# Mutating a minibinder against a DUF1844 domain-containing protein

The target, a DUF1844 domain-containing protein from a Planctomycetota bacterium (possibly one domain of it): MTDEEKTAADAPLPGGNFRLFVQKLGYQALISMGLLDNPITNERSSNLSHAESIIDDLRMLRDKTAGNLEKDEKEHIEKVVSDLQHHFVTLQQKAGSES

The starting binder, 94 residues long: SEGEEELIKGLFAVLIFGDYSVDFKPLVDKFSEKELEKIARRAAEKFVKMDSEMSKDFAAHAYRKASKMGNKALQKILELAYQAAKKVLREAAQ

Here is the predicted structure of the unmutated complex.
């Protein structure tokens, strides 16, 4: 009847705050690995120790929440950790071979 | 423009780093509704490029937090960013 466009207030948020928090940490890890520009500075920089710390925190979060997540939440954090670990290992191998 | 860049940087401080300390009112008040729509589109394009799946969800989540804080200027630009992100995603799916 009326053309009703959904607003930000009405938007569904699958996985809620947990999925968004995990994804936010994932971006911070990618930025720390130099794989994405920092959107504040518009520059890239690399700090693999900081990225490792974020990945470690995400693994701890995954382990501590095991058995208490909805399916989509579980699948999402597992994918984020897996993807970040892959990137991190690739960068470590690249740094090792260049030394 | 300098004002546009400050507004976009403030949006990413919220969206990626959870930093709500920027005062959005003077940044938003510099621009007409049409200009804000263009700025929101630029931010949305950048964010969708980073995350095509969850970009609009980040904007919606941030909007709800801004609403609870009574931050009307941030609500306004986040609503525009949410709408722009939906539009960018629809165009990419075509």
């Amino acid at each position: 009847m009326t053309d009703e466009e959904k607003t930000a207030a009405d938007a569904p948020l699958p996985g809620g705050n947990f999925r968004l928090f995990v994804q936010k940490l994932g971006y911070q890890a990618l930025i720390s690995m130099g794989l994405l520009d920092n959107p504040i500075t518009n520059e890239r920089s690399s700090n693999l120790s900081h990225a490792e710390s974020i990945i470690d925190d995400l693994r701890m979060l995954r382990d501590k929440t095991a058995g208490n997540l909805e399916k989509d939440e579980k699948e999402h954090i597992e994918k984020v950790v897996s993807d970040l670990q892959h990137h991190f290992v690739t960068l470590q191998q690249k740094a090792g071979s260049e030394s | 423009s300098e004002g546009e860049e400050e507004l976009i940087k403030g949006l990413f401080a919220v969206l990626i780093f959870g930093d709500y300390s920027v005062d959005f009112k003077p940044l938003v008040d510099k621009f007409s509704e049409k200009e804000l729509e263009k700025i929101a589109r630029r931010a949305a394009e950048k964010f969708v490029k980073m995350d095509s799946e969850m970009s609009k969800d980040f904007a919606a989540h941030a909007y709800r937090k801004a609403s609870k804080m009574g931050n009307k200027a941030l609500q306004k630009i986040l609503e525009l960013a949410y709408q722009a992100a939906k539009k960018v995603l629809r165009e990419a799916a075509q």

The site spans three parts of the target. Its N-terminal stretch, K6 to P14, offers backbone groups and small side chains to binder helices 4 and 5. A helical face bearing L20, Q23, K24, Y27 and Q28 meets the binder's I16, F17, M54 and F58. A target loop containing P39, I40 and N42 lies against binder helices 1 and 3.

All structures and binding outcomes here are computed, not measured. Each trial mutates the parent, meaning the best design so far.

## Trial 1: V22->A, F58->I and R64->Q

After these mutations, the binder is predicted to hold the target about as tightly as the parent does, so the parent stays. I58 still meets the target's Q23, K24 and Y27 but loses L20. Q64 keeps hydrogen bonds to the target backbone at A8 and A11, though not A9. Position 22 makes no lasting contact either way.

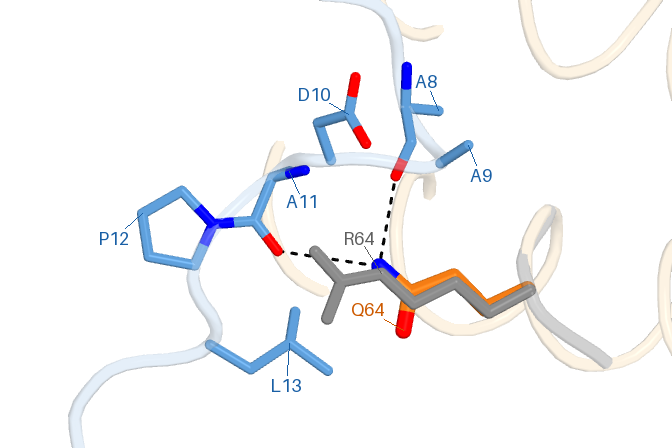
R64->Q beside target residues A8 to L13, with the old side chain gray, the new one orange and the target's residues blue. Dashes in these pictures mark polar contacts in a single prediction; the text follows the consensus of the predictions, so the two can differ.

## Trial 2: Y63->F and K65->R

In this mutant, predicted binding is enhanced, and both mutations carry forward. F63 rests against the target's A8 and A9 as tyrosine did, and shedding the hydroxyl may suit these nonpolar neighbors. K65 had no stable contact, whereas R65 approaches the target's K24. That pairing of like charges offers no obvious benefit, and neither mutation can be credited alone.

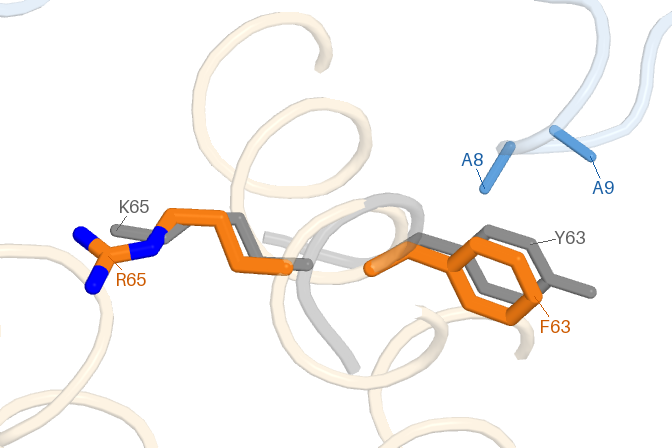
Y63->F and K65->R, with target A8 and A9.

## Trial 3: L15->Q and R90->N

For binding the target, this pair is expected to make the binder inferior to the parent, and it is dropped. Position 15 grazes the target's K24 before and after, while N90 loses arginine's faint contact with target E4. The binder's K46 also lets go of target P39, so the cost may be partly indirect.

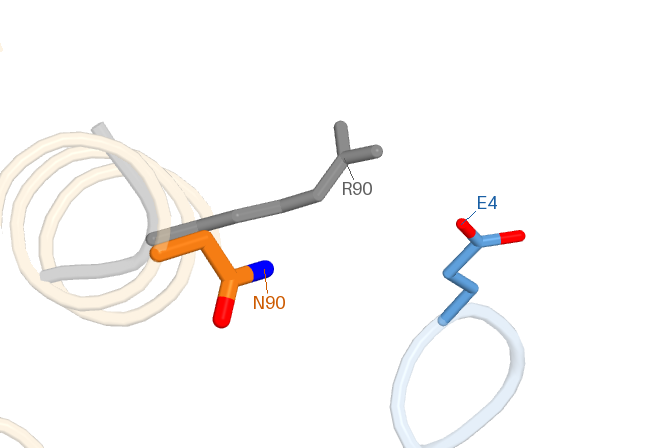
R90->N, with target E4.

## Trial 4: Q83->E

The predicted call on Q83->E is that it does essentially nothing to binding, and it is not kept. On helix 5, Q83 donates a hydrogen bond to the backbone of target K6. Glutamate cannot, and only skims K6 and T7. The binder's E79 loses its contacts too, so these particular interactions appear dispensable in this variant.

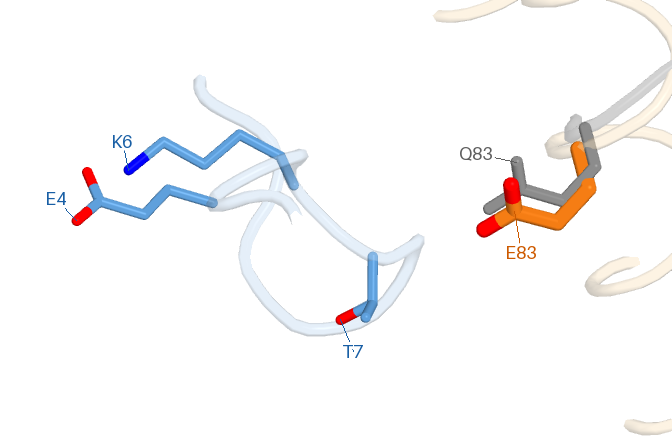
Q83->E, with target E4, K6 and T7.

## Trial 5: L15->Y

Set against the parent, the L15->Y variant shows superior computed binding and becomes the new parent. Like leucine, this helix 1 tyrosine only brushes the target's K24. Elsewhere, binder D57 gains contact with target L13, while other interactions lapse, including a salt bridge from binder E53 to target R19. The contacts do not explain the gain.

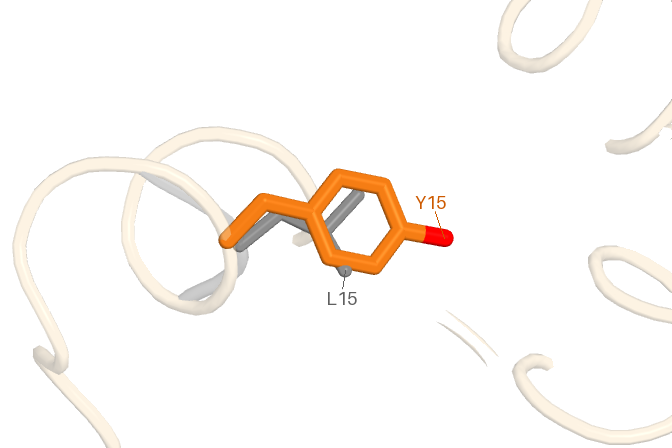
L15->Y, with no target residue near enough to draw.

## Trial 6: P26->G, H61->Q and A92->L

With these mutations, the binder is predicted to grip the target more tightly than the parent does, and all three are kept. On helix 4, Q61 reproduces histidine's hydrogen bond to target N17 and its contact with L20. Positions 26 and 92, in helices 2 and 5, remain off the interface. The source of the improvement is unclear.

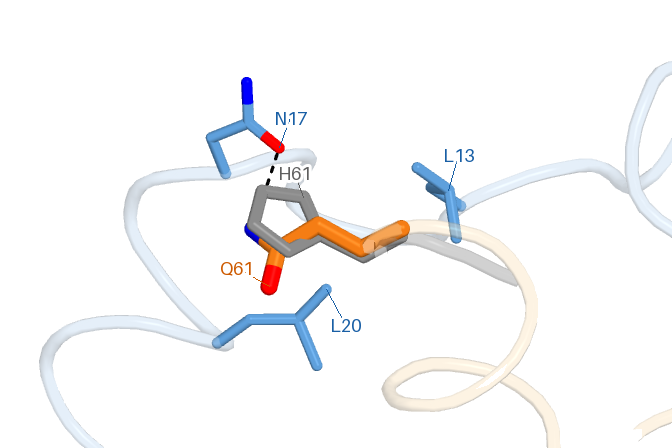
H61->Q, with target L13, N17 and L20.

## Trial 7: Q61->M and R64->K

Modelled binding is greatly diminished in this mutant, and the parent stands. M61 gives up the target's N17 and L20 for L13. K64 merely grazes target D10, where arginine hydrogen-bonded to the backbone of A9 and A11, and the binder shifts position. Helix 4 probably depends on these polar anchors, although the two losses cannot be separated.

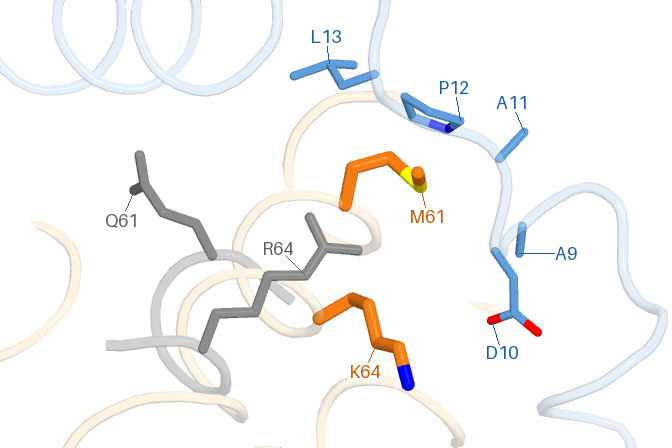
Q61->M and R64->K near target A9 to L13, with the old binder laid onto the new pose.

## Trial 8: I16->Q, D57->K and K86->R

These mutations are predicted to leave the binder far inferior to the parent, and they are discarded. In the parent, I16 lies against target Y27, D57 meets target L20, and K86 hydrogen-bonds to the backbone of target K6. The mutant cannot be placed reliably on the target, so there are no new contacts to interpret.

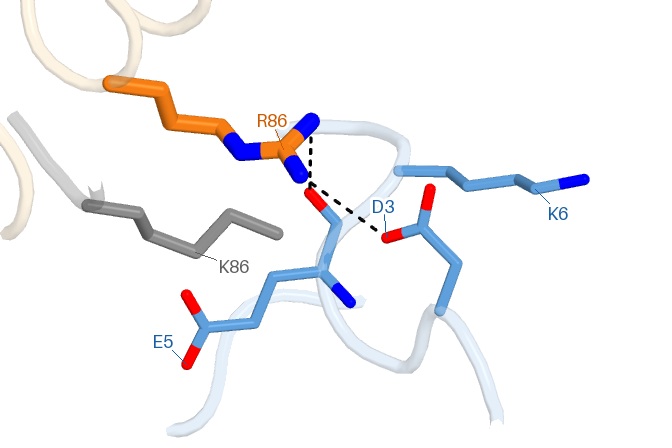
K86->R, with target D3, E5 and K6.

## Trial 9: F17->G

For F17->G, the prediction is sharply reduced binding, so F17 stays. Its ring reaches from helix 1 to the target's Q28 and I40, and glycine has no side chain to fill that space. Binder K46 also loses target P39 and N42, suggesting that the ring helps seat this loop against the binder.

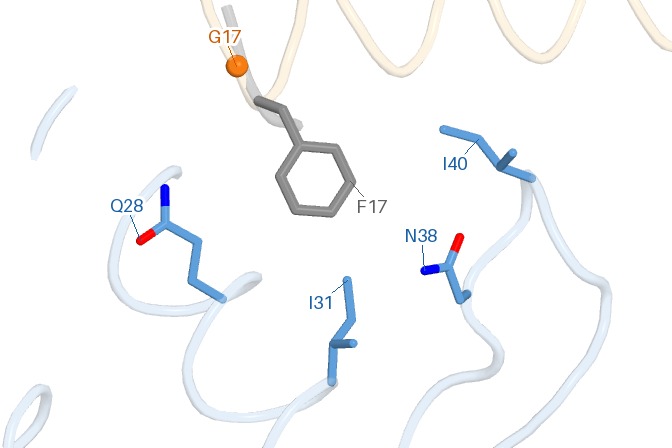
F17->G, with target Q28, I31, N38 and I40.

## Trial 10: G18->Y and Y82->N

Compared with the parent, this variant has far inferior computed binding and is set aside. In a binder loop, Y18 gains contact with target F21 and a hydrogen bond to K24, which glycine hardly reached. On helix 5, however, N82 abandons the surface that tyrosine covered on target T7, A8 and A11, and the binder moves. Losing that ring plausibly outweighs the new contacts.

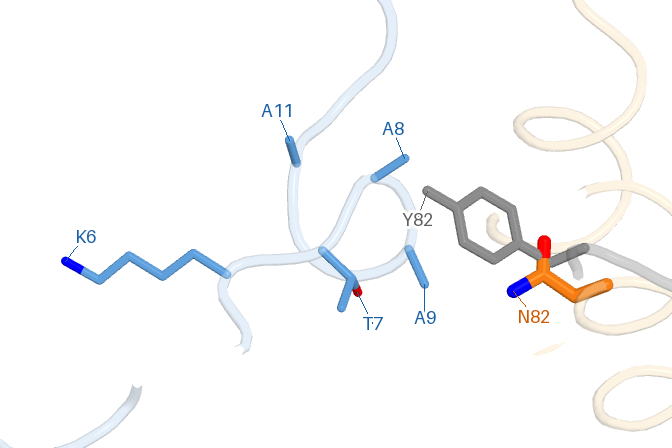
Y82->N, with target K6, T7, A8, A9 and A11.

## Trial 11: K46->V and M50->Q

After these helix 3 mutations, the binder is expected to hold on much more loosely than the parent does, and neither is kept. Valine is short and cannot supply lysine's hydrogen bonds to target N42 and the P39 backbone. Polar Q50 loses methionine's contact with target L36. Together they appear to release helix 3 from the target loop.

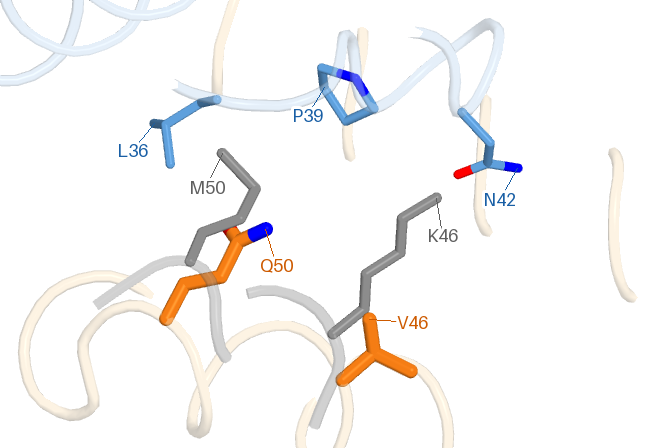
K46->V and M50->Q, with target L36, P39 and N42.

## Trial 12: I16->H

In the I16->H mutant, predicted binding is strongly diminished, so isoleucine remains. Histidine retains the contact with target Y27 and the backbone hydrogen bond to Q28, and even adds K24. Yet binder F17 loses target I40, and binder K46 loses its hydrogen bond to target N42. The flat, more polar ring may fit in a way that unsettles the adjoining interface.

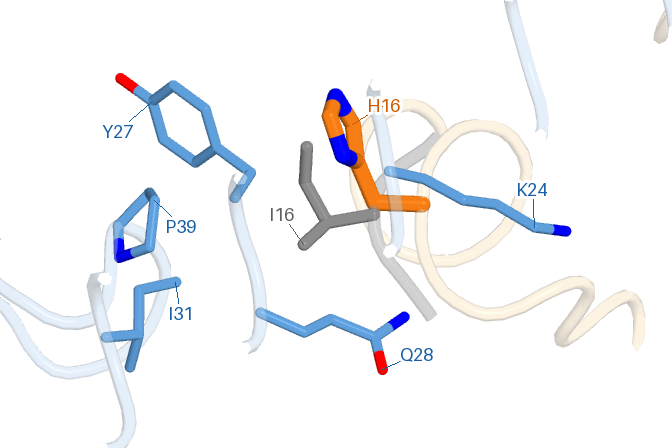
I16->H, with target K24, Y27, Q28, I31 and P39.

## Trial 13: F58->M

In predicted binding, F58->M makes the binder far inferior to the parent, and it is rejected. F58 spans the target's L20, Q23, K24 and Y27. Methionine keeps L20 and Q23 but trades K24 and Y27 for R19, and the pose changes. The isoleucine tolerated in trial 1, alongside other mutations, kept K24 and Y27, so reaching them may matter more than aromaticity.

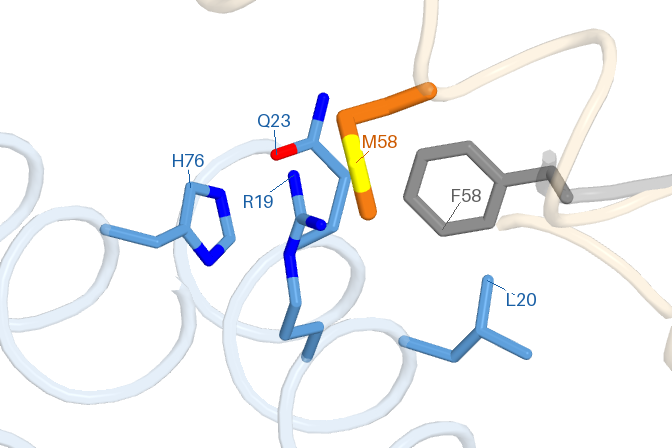
F58->M near target R19, L20, Q23 and H76, with the old binder laid onto the new pose.

## Trial 14: G18->W, D57->F and E79->S

The predicted call on this trio is no real change in binding, and the parent is retained. W18 settles against target F21 and K24, and F57 adds target L13 and P14 to the existing L20 contact. S79 loses glutamate's hold on target T7 and A8. Gains and losses may cancel, or each may be small.

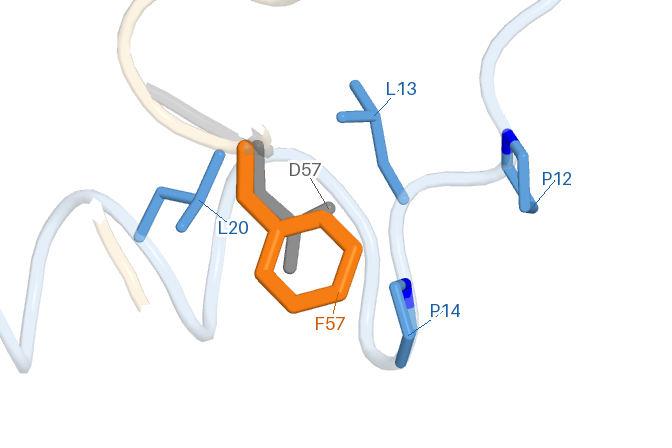
D57->F, with target P12, L13, P14 and L20.

## Trial 15: Y15->I

Against the parent, the Y15->I variant is computed to bind far more weakly, so tyrosine stays. Both side chains only skim target K24, but the binder repositions, and its M54 and D57 lose target L20. Position 15 may therefore act indirectly, perhaps through how the binder's own helices fit together.

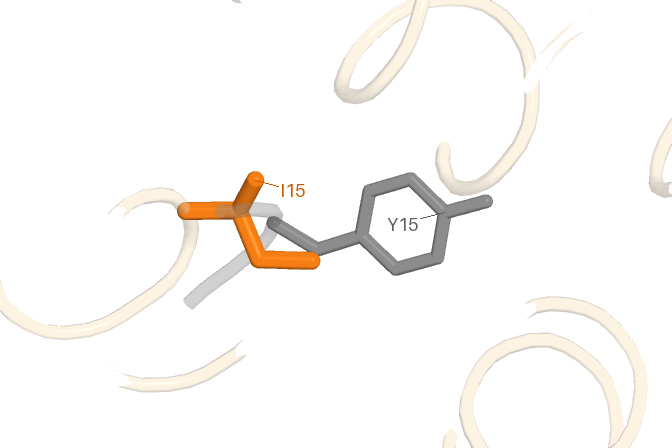
Y15->I, with no target residue close enough to show.

## Trial 16: E79->D

After E79->D, the modelled hold on the target is much looser than the parent's, and the mutation is dropped. Aspartate keeps the charge but is one methylene shorter, and it loses target T7 and the hydrogen bond to the A8 backbone. Binder K86 also releases target K6. Since trials 4 and 14 lose the E79 contacts without a net penalty, a wider disturbance of helix 5 seems likelier than lost reach alone.

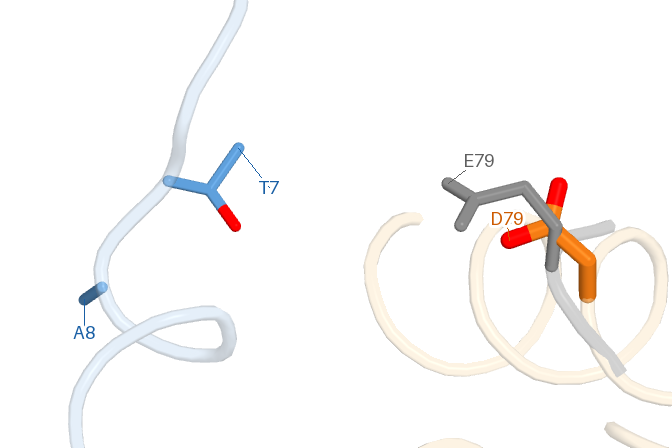
E79->D, with target T7 and A8.

## What this target wants from a binder

The best design comes from trial 6 and carries L15->Y, P26->G, H61->Q, Y63->F, K65->R and A92->L. It is predicted to bind far better than the starting binder, with a confidently modelled interface.

Its sequence: SEGEEELIKGLFAVYIFGDYSVDFKGLVDKFSEKELEKIARRAAEKFVKMDSEMSKDFAAQAFRRASKMGNKALQKILELAYQAAKKVLRELAQ

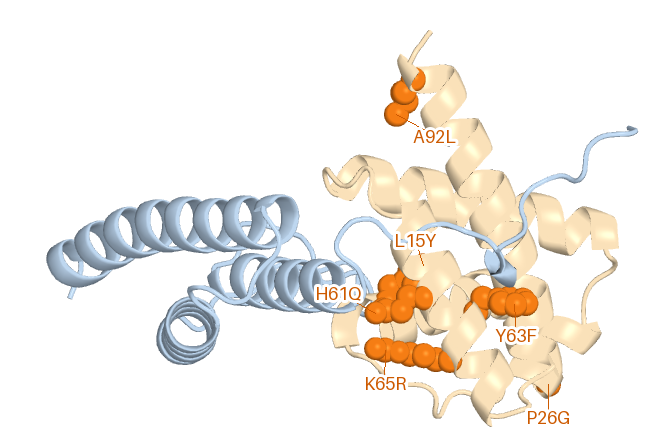
The whole final complex, with the target pale blue, the binder pale orange and side chains that differ from the start as orange spheres.

Against the target's helical face, the predictions favor hydrophobic side chains of a particular shape: I16 on target Y27, F17 between target Q28 and I40, and a residue at 58, such as phenylalanine, that reaches target K24 and Y27. At the target loop, they favor the long hydrogen-bond donor K46 together with nonpolar M50.

Toward the target's N-terminus, they favor hydrogen bonds from the binder's Q61 and R64, rings at 63 and 82 over the target's alanines, and glutamate over aspartate at 79. Apart from that last preference, this evidence comes from combined mutations. Tyrosine is preferred at binder position 15, although it scarcely meets the target.

The predictions argue against glycine at 17, histidine at 16, methionine at 58 and isoleucine at 15, and against assuming that a conservative swap is harmless. Extra aromatic contacts at 18 and 57 bring no net gain in the combinations tried. The favored designs keep all three parts of the site engaged at once.